Nanobody design against a DNA-binding protein from Rhodobacterales

Target sequence: MTAAATNLYLSVDQVALRYNVSKDSIWRWKRKGDFPAPVKLGGTTTRWRLADIEQWEVELACGFVASLSFEPDALMGR

Starting nanobody (numbered sequentially, like the target): QVQLQESGGGLVQAGGSLRLSCAASGTDSRIDIMGWYRQAPGKERELVAGINILGITNYADSVKGRFTISRDNAKNTVYLQMNSLKPEDTAVYYCAVELYHGSGYGGSADYWGQGTQVTVSS

Predicted structure:
């Protein structure tokens, strides 16, 4: 792991850029519980741990692939 | 609550191209999966292509290499570029979205568009 490439914490701006959404979208996802919980650095600065973001992305990717493996009825839920 | 506005369908000659668009509105909730399904007369509705918020895609075997799905997360819009169209692609095409459901793998579209007719003449 290279020290120059590592960013262990992401700002809301960096998270929004990562998914090509507005910062308001990130705050809404967080408030609704649809997104990894952030941490407070120094009690005032909200950041997301990169590890939590990456784990969440793994879970989304696995869920999408697993959905593709289901029979059409299970995939559609209809 | 969620409204899906589809566009881009129509009549095209075999070998031609069409681009479908579907814009989602009416929700602040994250749209995790967007996709296109189709139903030809007398057939069951089938998945054509799906894409998640990370950009991971899935295609039906019958359209691989000819169709390309993409999404613009900032606009909550999904696109389907359909090239090298065949008469067998004639169907009503439905936009569908799935909102986040936690850890569940429901594979269930939460909202459907009204459908747009694609007709490919020989």
């Amino acid at each position: 792991m290279t020290a120059a490439a590592t960013n262990l914490y992401l700002s809301v701006d960096q998270v929004a850029l990562r998914y090509n959404v507005s910062k308001d979208s990130i705050w809404r996802w967080k408030r609704k519980g649809d997104f990894p919980a952030p941490v407070k650095l120094g009690g005032t600065t909200t950041r997301w741990r990169l590890a939590d973001i990456e784990q969440w992305e793994v879970e989304l990717a696995c869920g999408f692939v697993a959905s593709l493996s289901f029979e059409p009825d299970a995939l559609m839920g209809r | 609550q969620v409204q899906l506005q589809e566009s881009g369908g129509g009549l095209v000659q075999a070998g031609g191209s069409l681009r479908l668009s579907c814009a989602a509105s009416g929700t602040d909730s994250r749209i995790d999966i967007m996709g296109w399904y189709r139903q030809a007369p007398g057939k069951e509705r089938e998945l054509v292509a799906g894409i998640n918020i990370l950009g991971i895609t899935n295609y039906a075997d019958s359209v691989k290499g000819r169709f390309t799905i993409s999404r613009d997360n900032a606009k909550n819009t999904v696109y389907l570029q359909m090239n090298s169209l065949k008469p067998e692609d004639t169907a009503v095409y439905y936009c569908a979205v799935e909102l986040y459901h936690g850890s569940g793998y429901g594979g269930s579209a939460d909202y459907w568009g009204q459908g747009t007719q694609v007709t490919v003449s020989s």

All structures and effects on binding described here come from computation, not from measurement.

1. What does L54F do to the starting design? The binder's Leu54, in CDR2, rests against target Tyr19, Glu57 and Leu60. Prediction: The candidate ranks lower, and the model cannot place it reliably on the target. Phenylalanine is hydrophobic like leucine, but its broad, rigid ring may not fit the same space. The starting design remains the running best.

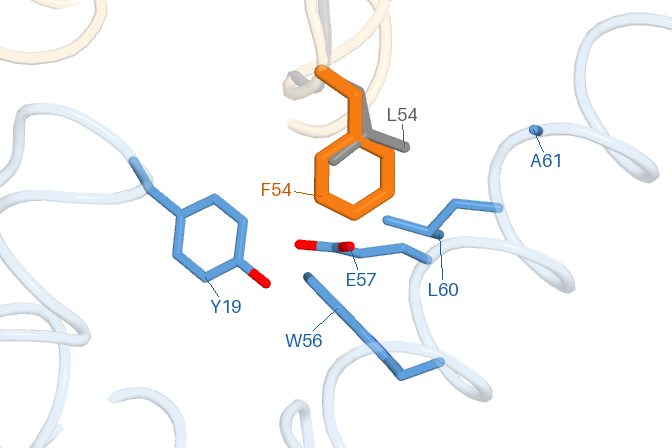
L54F overlaid on the earlier pose, with the old side chain gray, the new one orange, and target Tyr19, Trp56, Glu57, Leu60 and Ala61 blue. In every panel, a dashed line is a polar contact in that particular model; the discussion ignores those that don't recur across predictions.

2. How do N58E and G107R fare together? In the binder, CDR2's Asn58 lies against target Phe64 and Leu68, while CDR3's Gly107 only grazes target Ser67, Ala74 and Leu75. Prediction: The pair is expected to enhance affinity, and both substitutions enter the running best. Glu58 keeps the old contacts, and Arg107 just brushes Ser67. Elsewhere, binder Leu47 now meets target Leu68, and binder Glu98 hydrogen-bonds to target Ser67. A closer fit along this helix may explain the gain, though neither substitution can be credited alone.

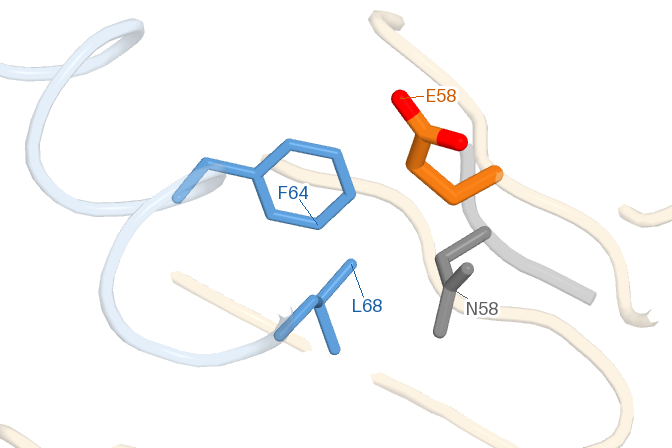
N58E beside target Phe64 and Leu68.

3. What happens with I51Y? The binder's Ile51, in CDR2, makes only faint contact with target Phe64. Prediction: This candidate is far less likely to bind, by the model, and has no dependable pose. So slight a contact does not explain the loss. Position 51 usually points into a nanobody's own body, where a tyrosine could disturb the CDR2 loop.

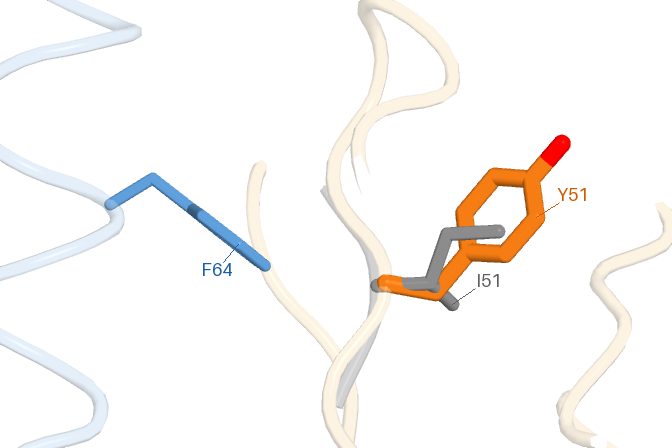
I51Y near target Phe64.

4. How does L54Y compare with the running best? It replaces the binder leucine that sits against target Tyr19, Glu57 and Leu60. Prediction: The candidate comes out far behind in the prediction, with its placement uncertain. Both aromatic rings tried here lose to leucine, which suggests limited room. Tyrosine also brings a hydroxyl that would be costly to bury without a partner.

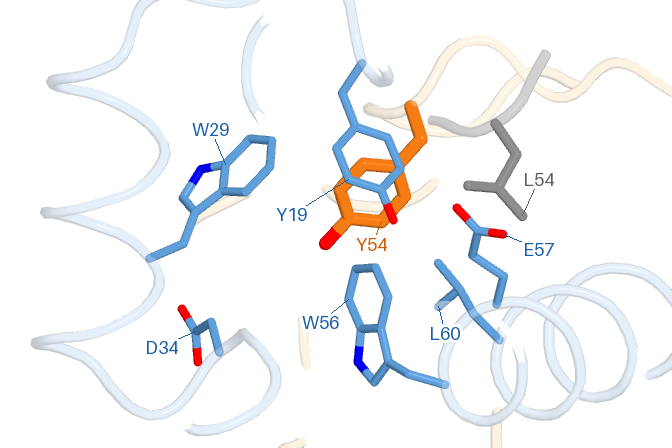
L54Y among target Tyr19, Trp29, Asp34, Trp56, Glu57 and Leu60.

5. What comes of combining L54V with E98R? Binder Leu54 contacts target Tyr19, Glu57 and Leu60, and binder Glu98, in CDR3, hydrogen-bonds to target Ser67. Prediction: Reduced affinity is expected, and no trustworthy pose emerges. Valine may be too short to fill leucine's place, while arginine reverses the charge at 98 and adds length. Either could be responsible, and neither is kept.

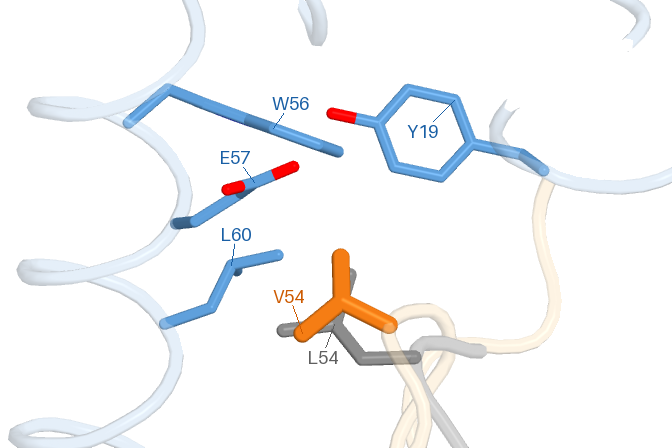
L54V with target Tyr19, Trp56, Glu57 and Leu60.

6. What is the effect of R30Y with Y100L? The binder's Arg30, in CDR1, lies against target Trp29, Trp56 and Asp34, forming a salt bridge with that aspartate and a hydrogen bond to its backbone. Binder Tyr100, in CDR3, also leans on Asp34. Prediction: The pair ranks lower, and the model is unsure where it sits. Both substitutions alter the same patch, so the cause could be a ring added at 30, a ring removed at 100, or both.

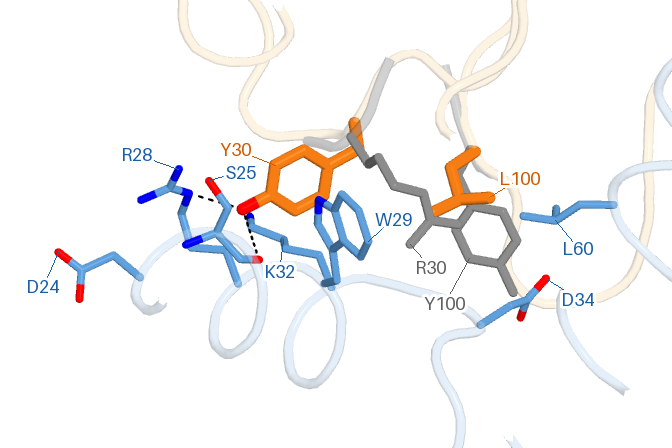
R30Y and Y100L, with target residues including Arg28, Trp29, Lys32, Asp34 and Leu60.

7. Does G106H make a difference? The binder's Gly106, in CDR3, only skims target Ser67. Prediction: The candidate ranks about level with the running best and is not carried forward. His106 hydrogen-bonds to Ser67 through its backbone, so that bond makes no use of the new ring. An exposed hydrogen bond may add little because water offers much the same interaction.

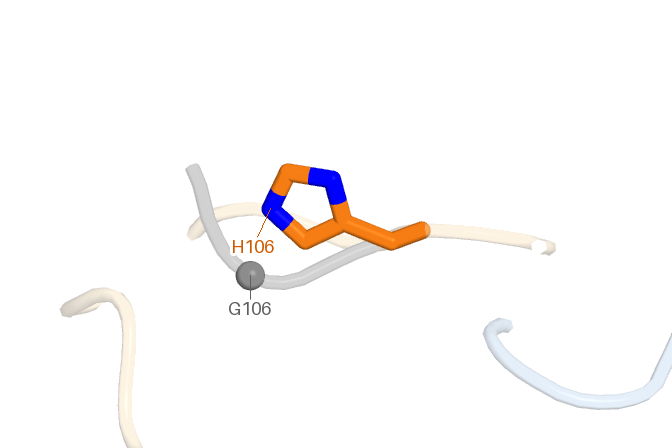
G106H, with the old binder overlaid on the new pose and no target residue close enough to draw.

8. Where do I56L and E98I leave the design? Binder Ile56, in CDR2, rests on target Ala61 and Phe64, and binder Glu98 has its hydrogen bond to target Ser67. Prediction: The candidate comes out ahead in the prediction and becomes the running best. Leu56 keeps both contacts, while Ile98 loses the hydrogen bond and only brushes Ser67, so that bond appears dispensable. Leucine may suit the nonpolar surface better, or removing a charge at 98 may ease the cost of shedding water. The pair does not separate these possibilities.

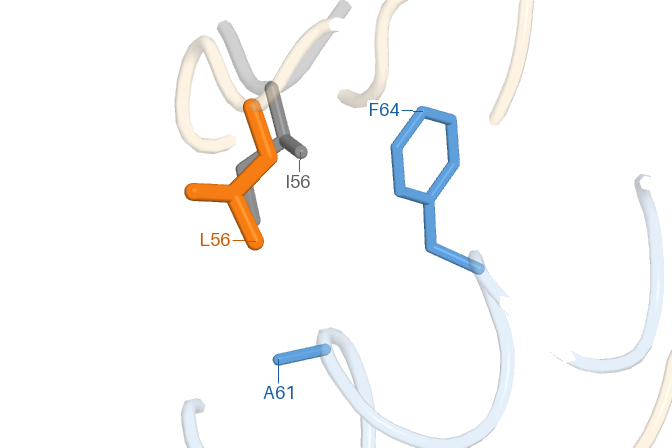
I56L beside target Ala61 and Phe64.

9. What does R30L do? Binder Arg30 contacts target Trp29, Asp34 and Trp56 and hydrogen-bonds to the backbone of Asp34. Prediction: This design is more likely to bind, by the model, and Leu30 joins the running best. The leucine touches the same residues and bonds to Asp34 through its own backbone. Binder Asp28 gains a salt bridge with target Arg28, and binder Tyr100 now rests against target Trp56 and hydrogen-bonds to it. A compact, uncharged side chain probably suits the tryptophans and lets its neighbors settle closer.

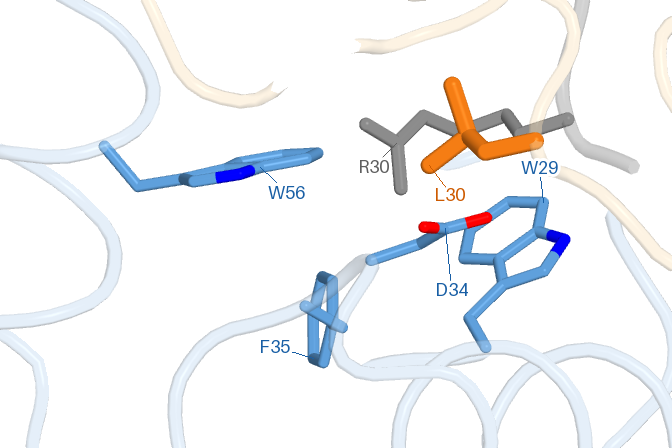
R30L among target Trp29, Asp34, Phe35 and Trp56.

10. How does the design respond to N52Y with G106H? Binder Asn52, in CDR2, sits against target Phe64, and binder Gly106 now lightly contacts target Gly63, Ala66, Ser67 and Phe70. Prediction: The pair is expected to reduce affinity sharply, and its pose cannot be trusted. Since G106H alone was neutral in an earlier design, suspicion falls on Tyr52, which may be too bulky beside Phe64.

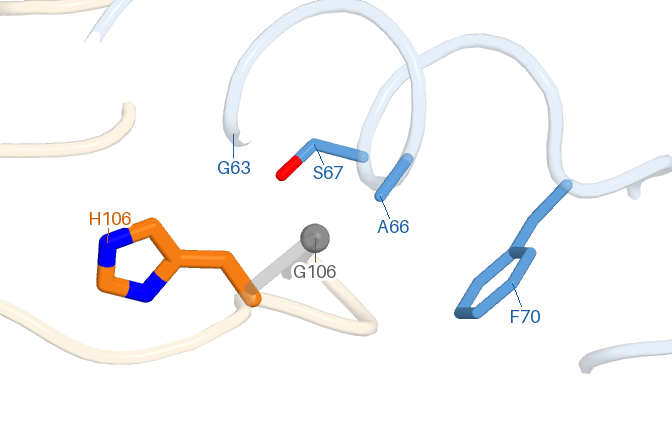
G106H near target Gly63, Ala66, Ser67 and Phe70.

11. What about N52L with G106N? Again, binder Asn52 contacts target Phe64, and binder Gly106 grazes target Gly63, Ala66, Ser67 and Phe70. Prediction: The candidate ranks lower. Leu52 reaches target Leu60 as well as Phe64, Asn106 brushes only Ala66 and Ser67, and binder Tyr37 meets target Phe70. The added nonpolar contacts do not account for a loss. Asparagine at 52 may help shape CDR2, although Asn106 could also be at fault.

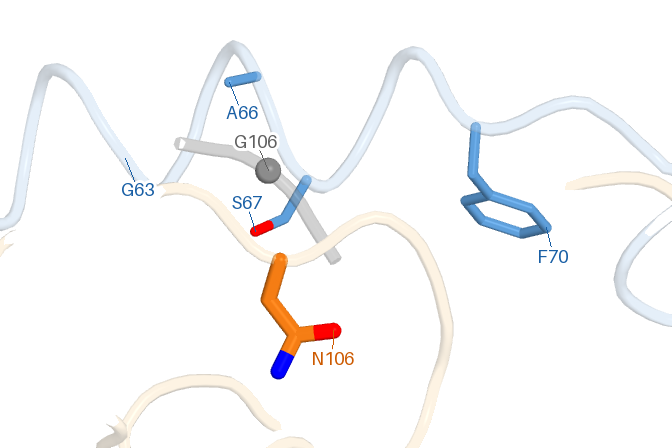
G106N with target Gly63, Ala66, Ser67 and Phe70.

12. What follows from S29L and L56G? Binder Ser29, in CDR1, is in slight contact with target Trp29, Lys32 and Asp34, while binder Leu56 covers target Ala61 and Phe64. Prediction: The pair falls far behind in the prediction, and the pose shifts. Leu29 finds no steady partner, and Gly56 scarcely reaches Phe64. Binder Leu30 leaves target Asp34 and Trp56 for Val21. New contacts from binder Asp28 to target Ser25 and from binder Ile31 to target Trp29 do not compensate. Losing the side chain at 56 plausibly removes a support, but Leu29 may also displace CDR1.

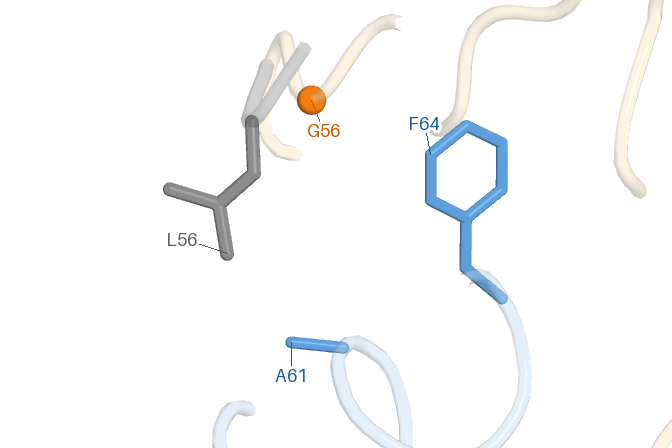
L56G beside target Ala61 and Phe64.

13. How do I51T and T57I compare with the running best? The binder's Ile51 and Thr57, both in CDR2, are at the very edge of contact with target Phe64. Prediction: Affinity is expected to stay about the same, and neither substitution is retained. Both new residues remain marginal to Phe64, while binder Trp112 picks up target Pro72. Threonine and isoleucine share a branched shape, which may be why this exchange is tolerated where tyrosine at 51 was not.

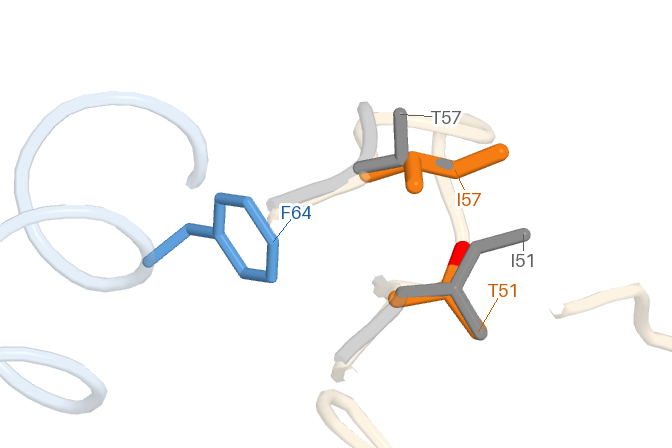
I51T and T57I near target Phe64.

14. What does G106H do alone in the present running best? Binder Gly106 skims target Gly63, Ala66, Ser67 and Phe70. Prediction: The candidate is about as likely to bind, by the model, and glycine stays. His106 brushes Ser67 and Phe70, and binder Tyr105 comes to rest on target Ala66. This result strengthens the inference that Tyr52 drove the loss in candidate 10.

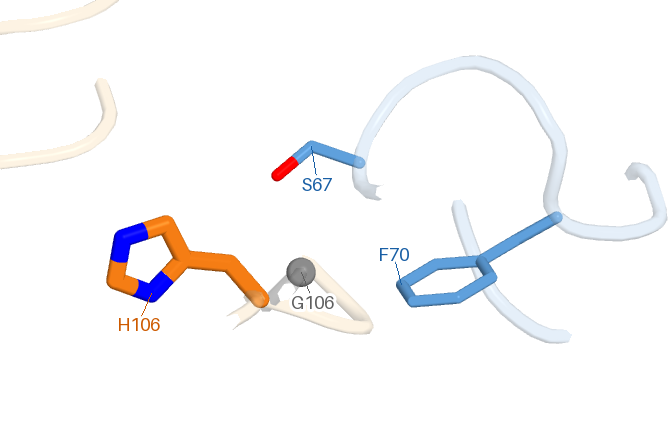
G106H near target Ser67 and Phe70, with the old binder overlaid on the new pose.

15. Does G104S change the outlook? The binder's Gly104, in CDR3, passes lightly over target Glu59, Cys62, Gly63 and Ala66. Prediction: The two designs come out roughly even, so the running best stands. Ser104 keeps only a faint contact with Gly63. This part of the loop seems to contribute little to the interface and to have room for a small side chain.

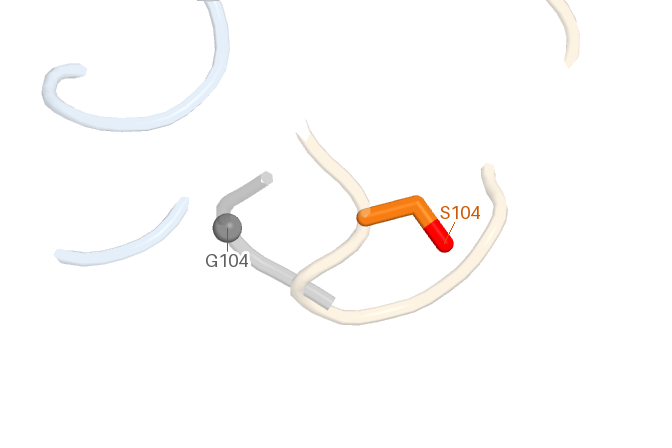
G104S, with the old binder overlaid on the new pose and no target residue within drawing range.

16. What results from T57M? Binder Thr57 has only a glancing contact with target Phe64. Prediction: The ranking hardly moves, and threonine is kept. Methionine, despite its length, engages Phe64 no more closely. Together with the isoleucine tried here, this suggests that the side chain at 57 points away from the useful surface.

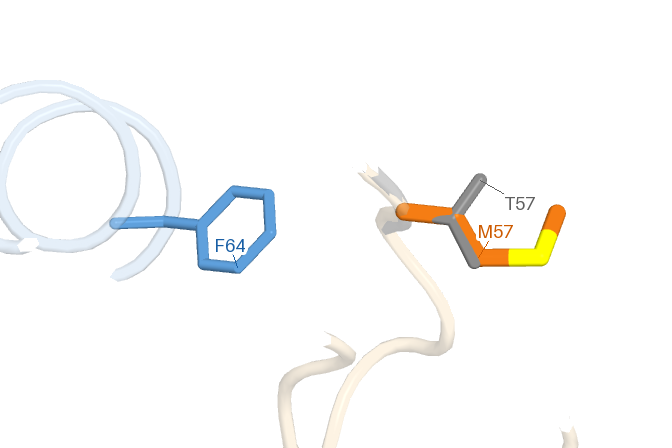
T57M near target Phe64.

17. How does D32I fare alongside N52I? Binder Asp32, in CDR1, just reaches target Leu60, and binder Asn52 lies against target Phe64. Prediction: The candidate ranks far lower. Yet both isoleucines contact Leu60, and Ile52 keeps Phe64. Binder Tyr105 also gains hydrogen bonds to the target backbone at Leu60 and Phe64, as does binder Arg107 at Ala66. These contacts leave the loss unexplained. Every candidate replacing Asn52 has lost ground, hinting at a structural role for it, though each carried a second substitution.

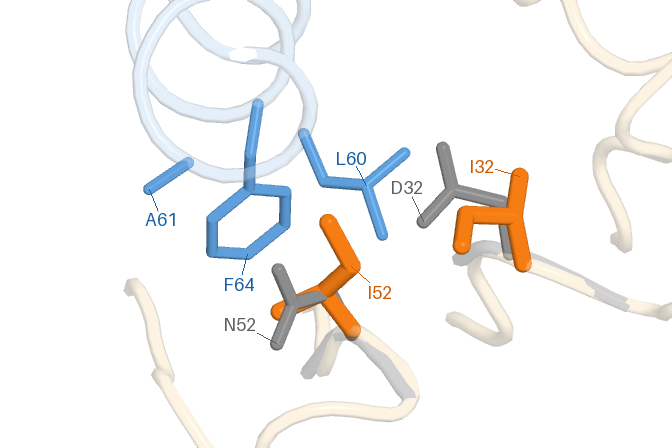
N52I and D32I with target Leu60, Ala61 and Phe64.

18. What do D32E and L56T do together? Binder Asp32 grazes target Leu60, and binder Leu56 rests on target Ala61 and Phe64. Prediction: Little change in affinity is expected, and the running best is unaltered. The longer Glu32 settles against Leu60, while Thr56 holds Phe64 but loses Ala61. A small gain may offset a small loss, or both substitutions may be neutral.

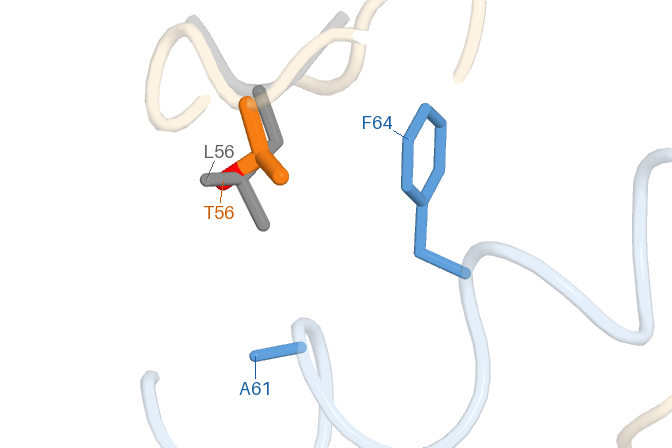
L56T beside target Ala61 and Phe64.

19. What is the outcome of D28W with L30F? Binder Asp28, in CDR1, forms salt bridges with target Arg28 and Arg31. Binder Leu30 contacts target Trp29, Asp34 and Trp56, with a backbone hydrogen bond to Asp34. Prediction: This candidate is less likely to bind, by the model. Trp28 forfeits the salt bridges and only skims target Arg28 and Lys32. Phe30 keeps the tryptophans but loses Asp34 and the hydrogen bond. Lost charge pairing and an oversized ring at 30 are both plausible causes.

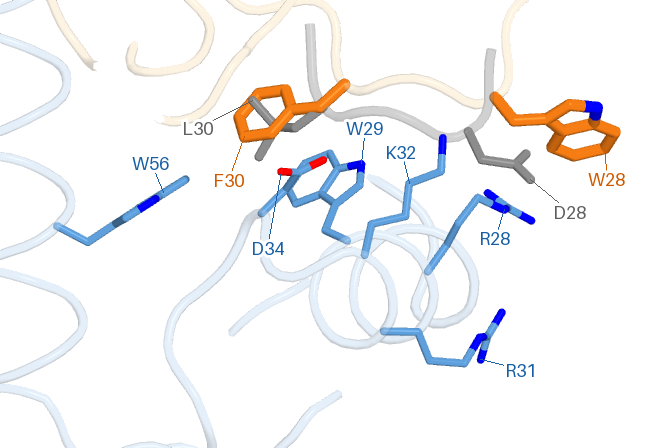
L30F and D28W among target Arg28, Trp29, Arg31, Lys32, Asp34 and Trp56.

The best design overall is candidate 9, which carries R30L, I56L, N58E, E98I and G107R. It ranks far higher than the starting design, and the model is confident in its interface.

Final sequence: QVQLQESGGGLVQAGGSLRLSCAASGTDSLIDIMGWYRQAPGKERELVAGINILGLTEYADSVKGRFTISRDNAKNTVYLQMNSLKPEDTAVYYCAVILYHGSGYGRSADYWGQGTQVTVSS

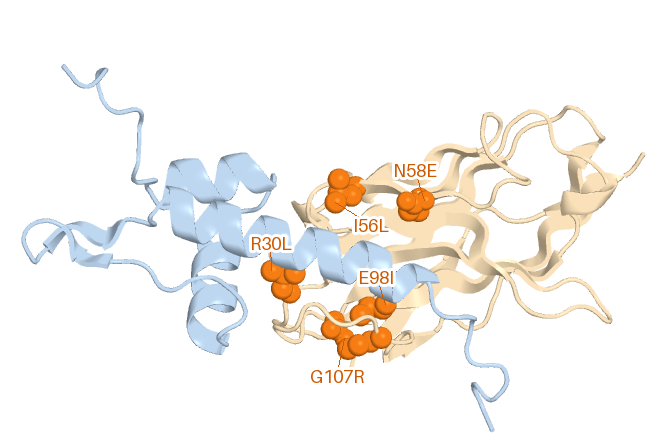
The whole final complex, with the target pale blue, the binder pale orange, and side chains that differ from the start as orange spheres.

Against this target, the predictions favor medium-sized aliphatic side chains at the main nonpolar contacts. Leucine suits binder position 30, against target Trp29 and Trp56, and position 54, against target Tyr19, Glu57 and Leu60. Target Phe64 is surrounded by binder Ile33, Asn52, Leu56 and Glu58. Asparagine is best left at 52, and 56 appears to need a side chain, with threonine tolerated in one pairing.

Polar contacts complete the modelled interface. Binder Asp28 supplies a negative charge for target Arg28 and Arg31, and binder Tyr100 offers a ring and a hydrogen bond to target Trp56. In the framework, binder Asn73 and Ala74 bond to the target backbone at Tyr19 and Asn20. Glu58 with Arg107, and Leu56 with Ile98, are supported only as pairs.

The predictions argue against the aromatic rings tried at binder positions 51 and 54 and, from paired substitutions, at 28, 30 and 52. The substitutions tried at 57, 104 and 106 offer no gain, and extra hydrophobic contact alone is no assurance of higher predicted affinity.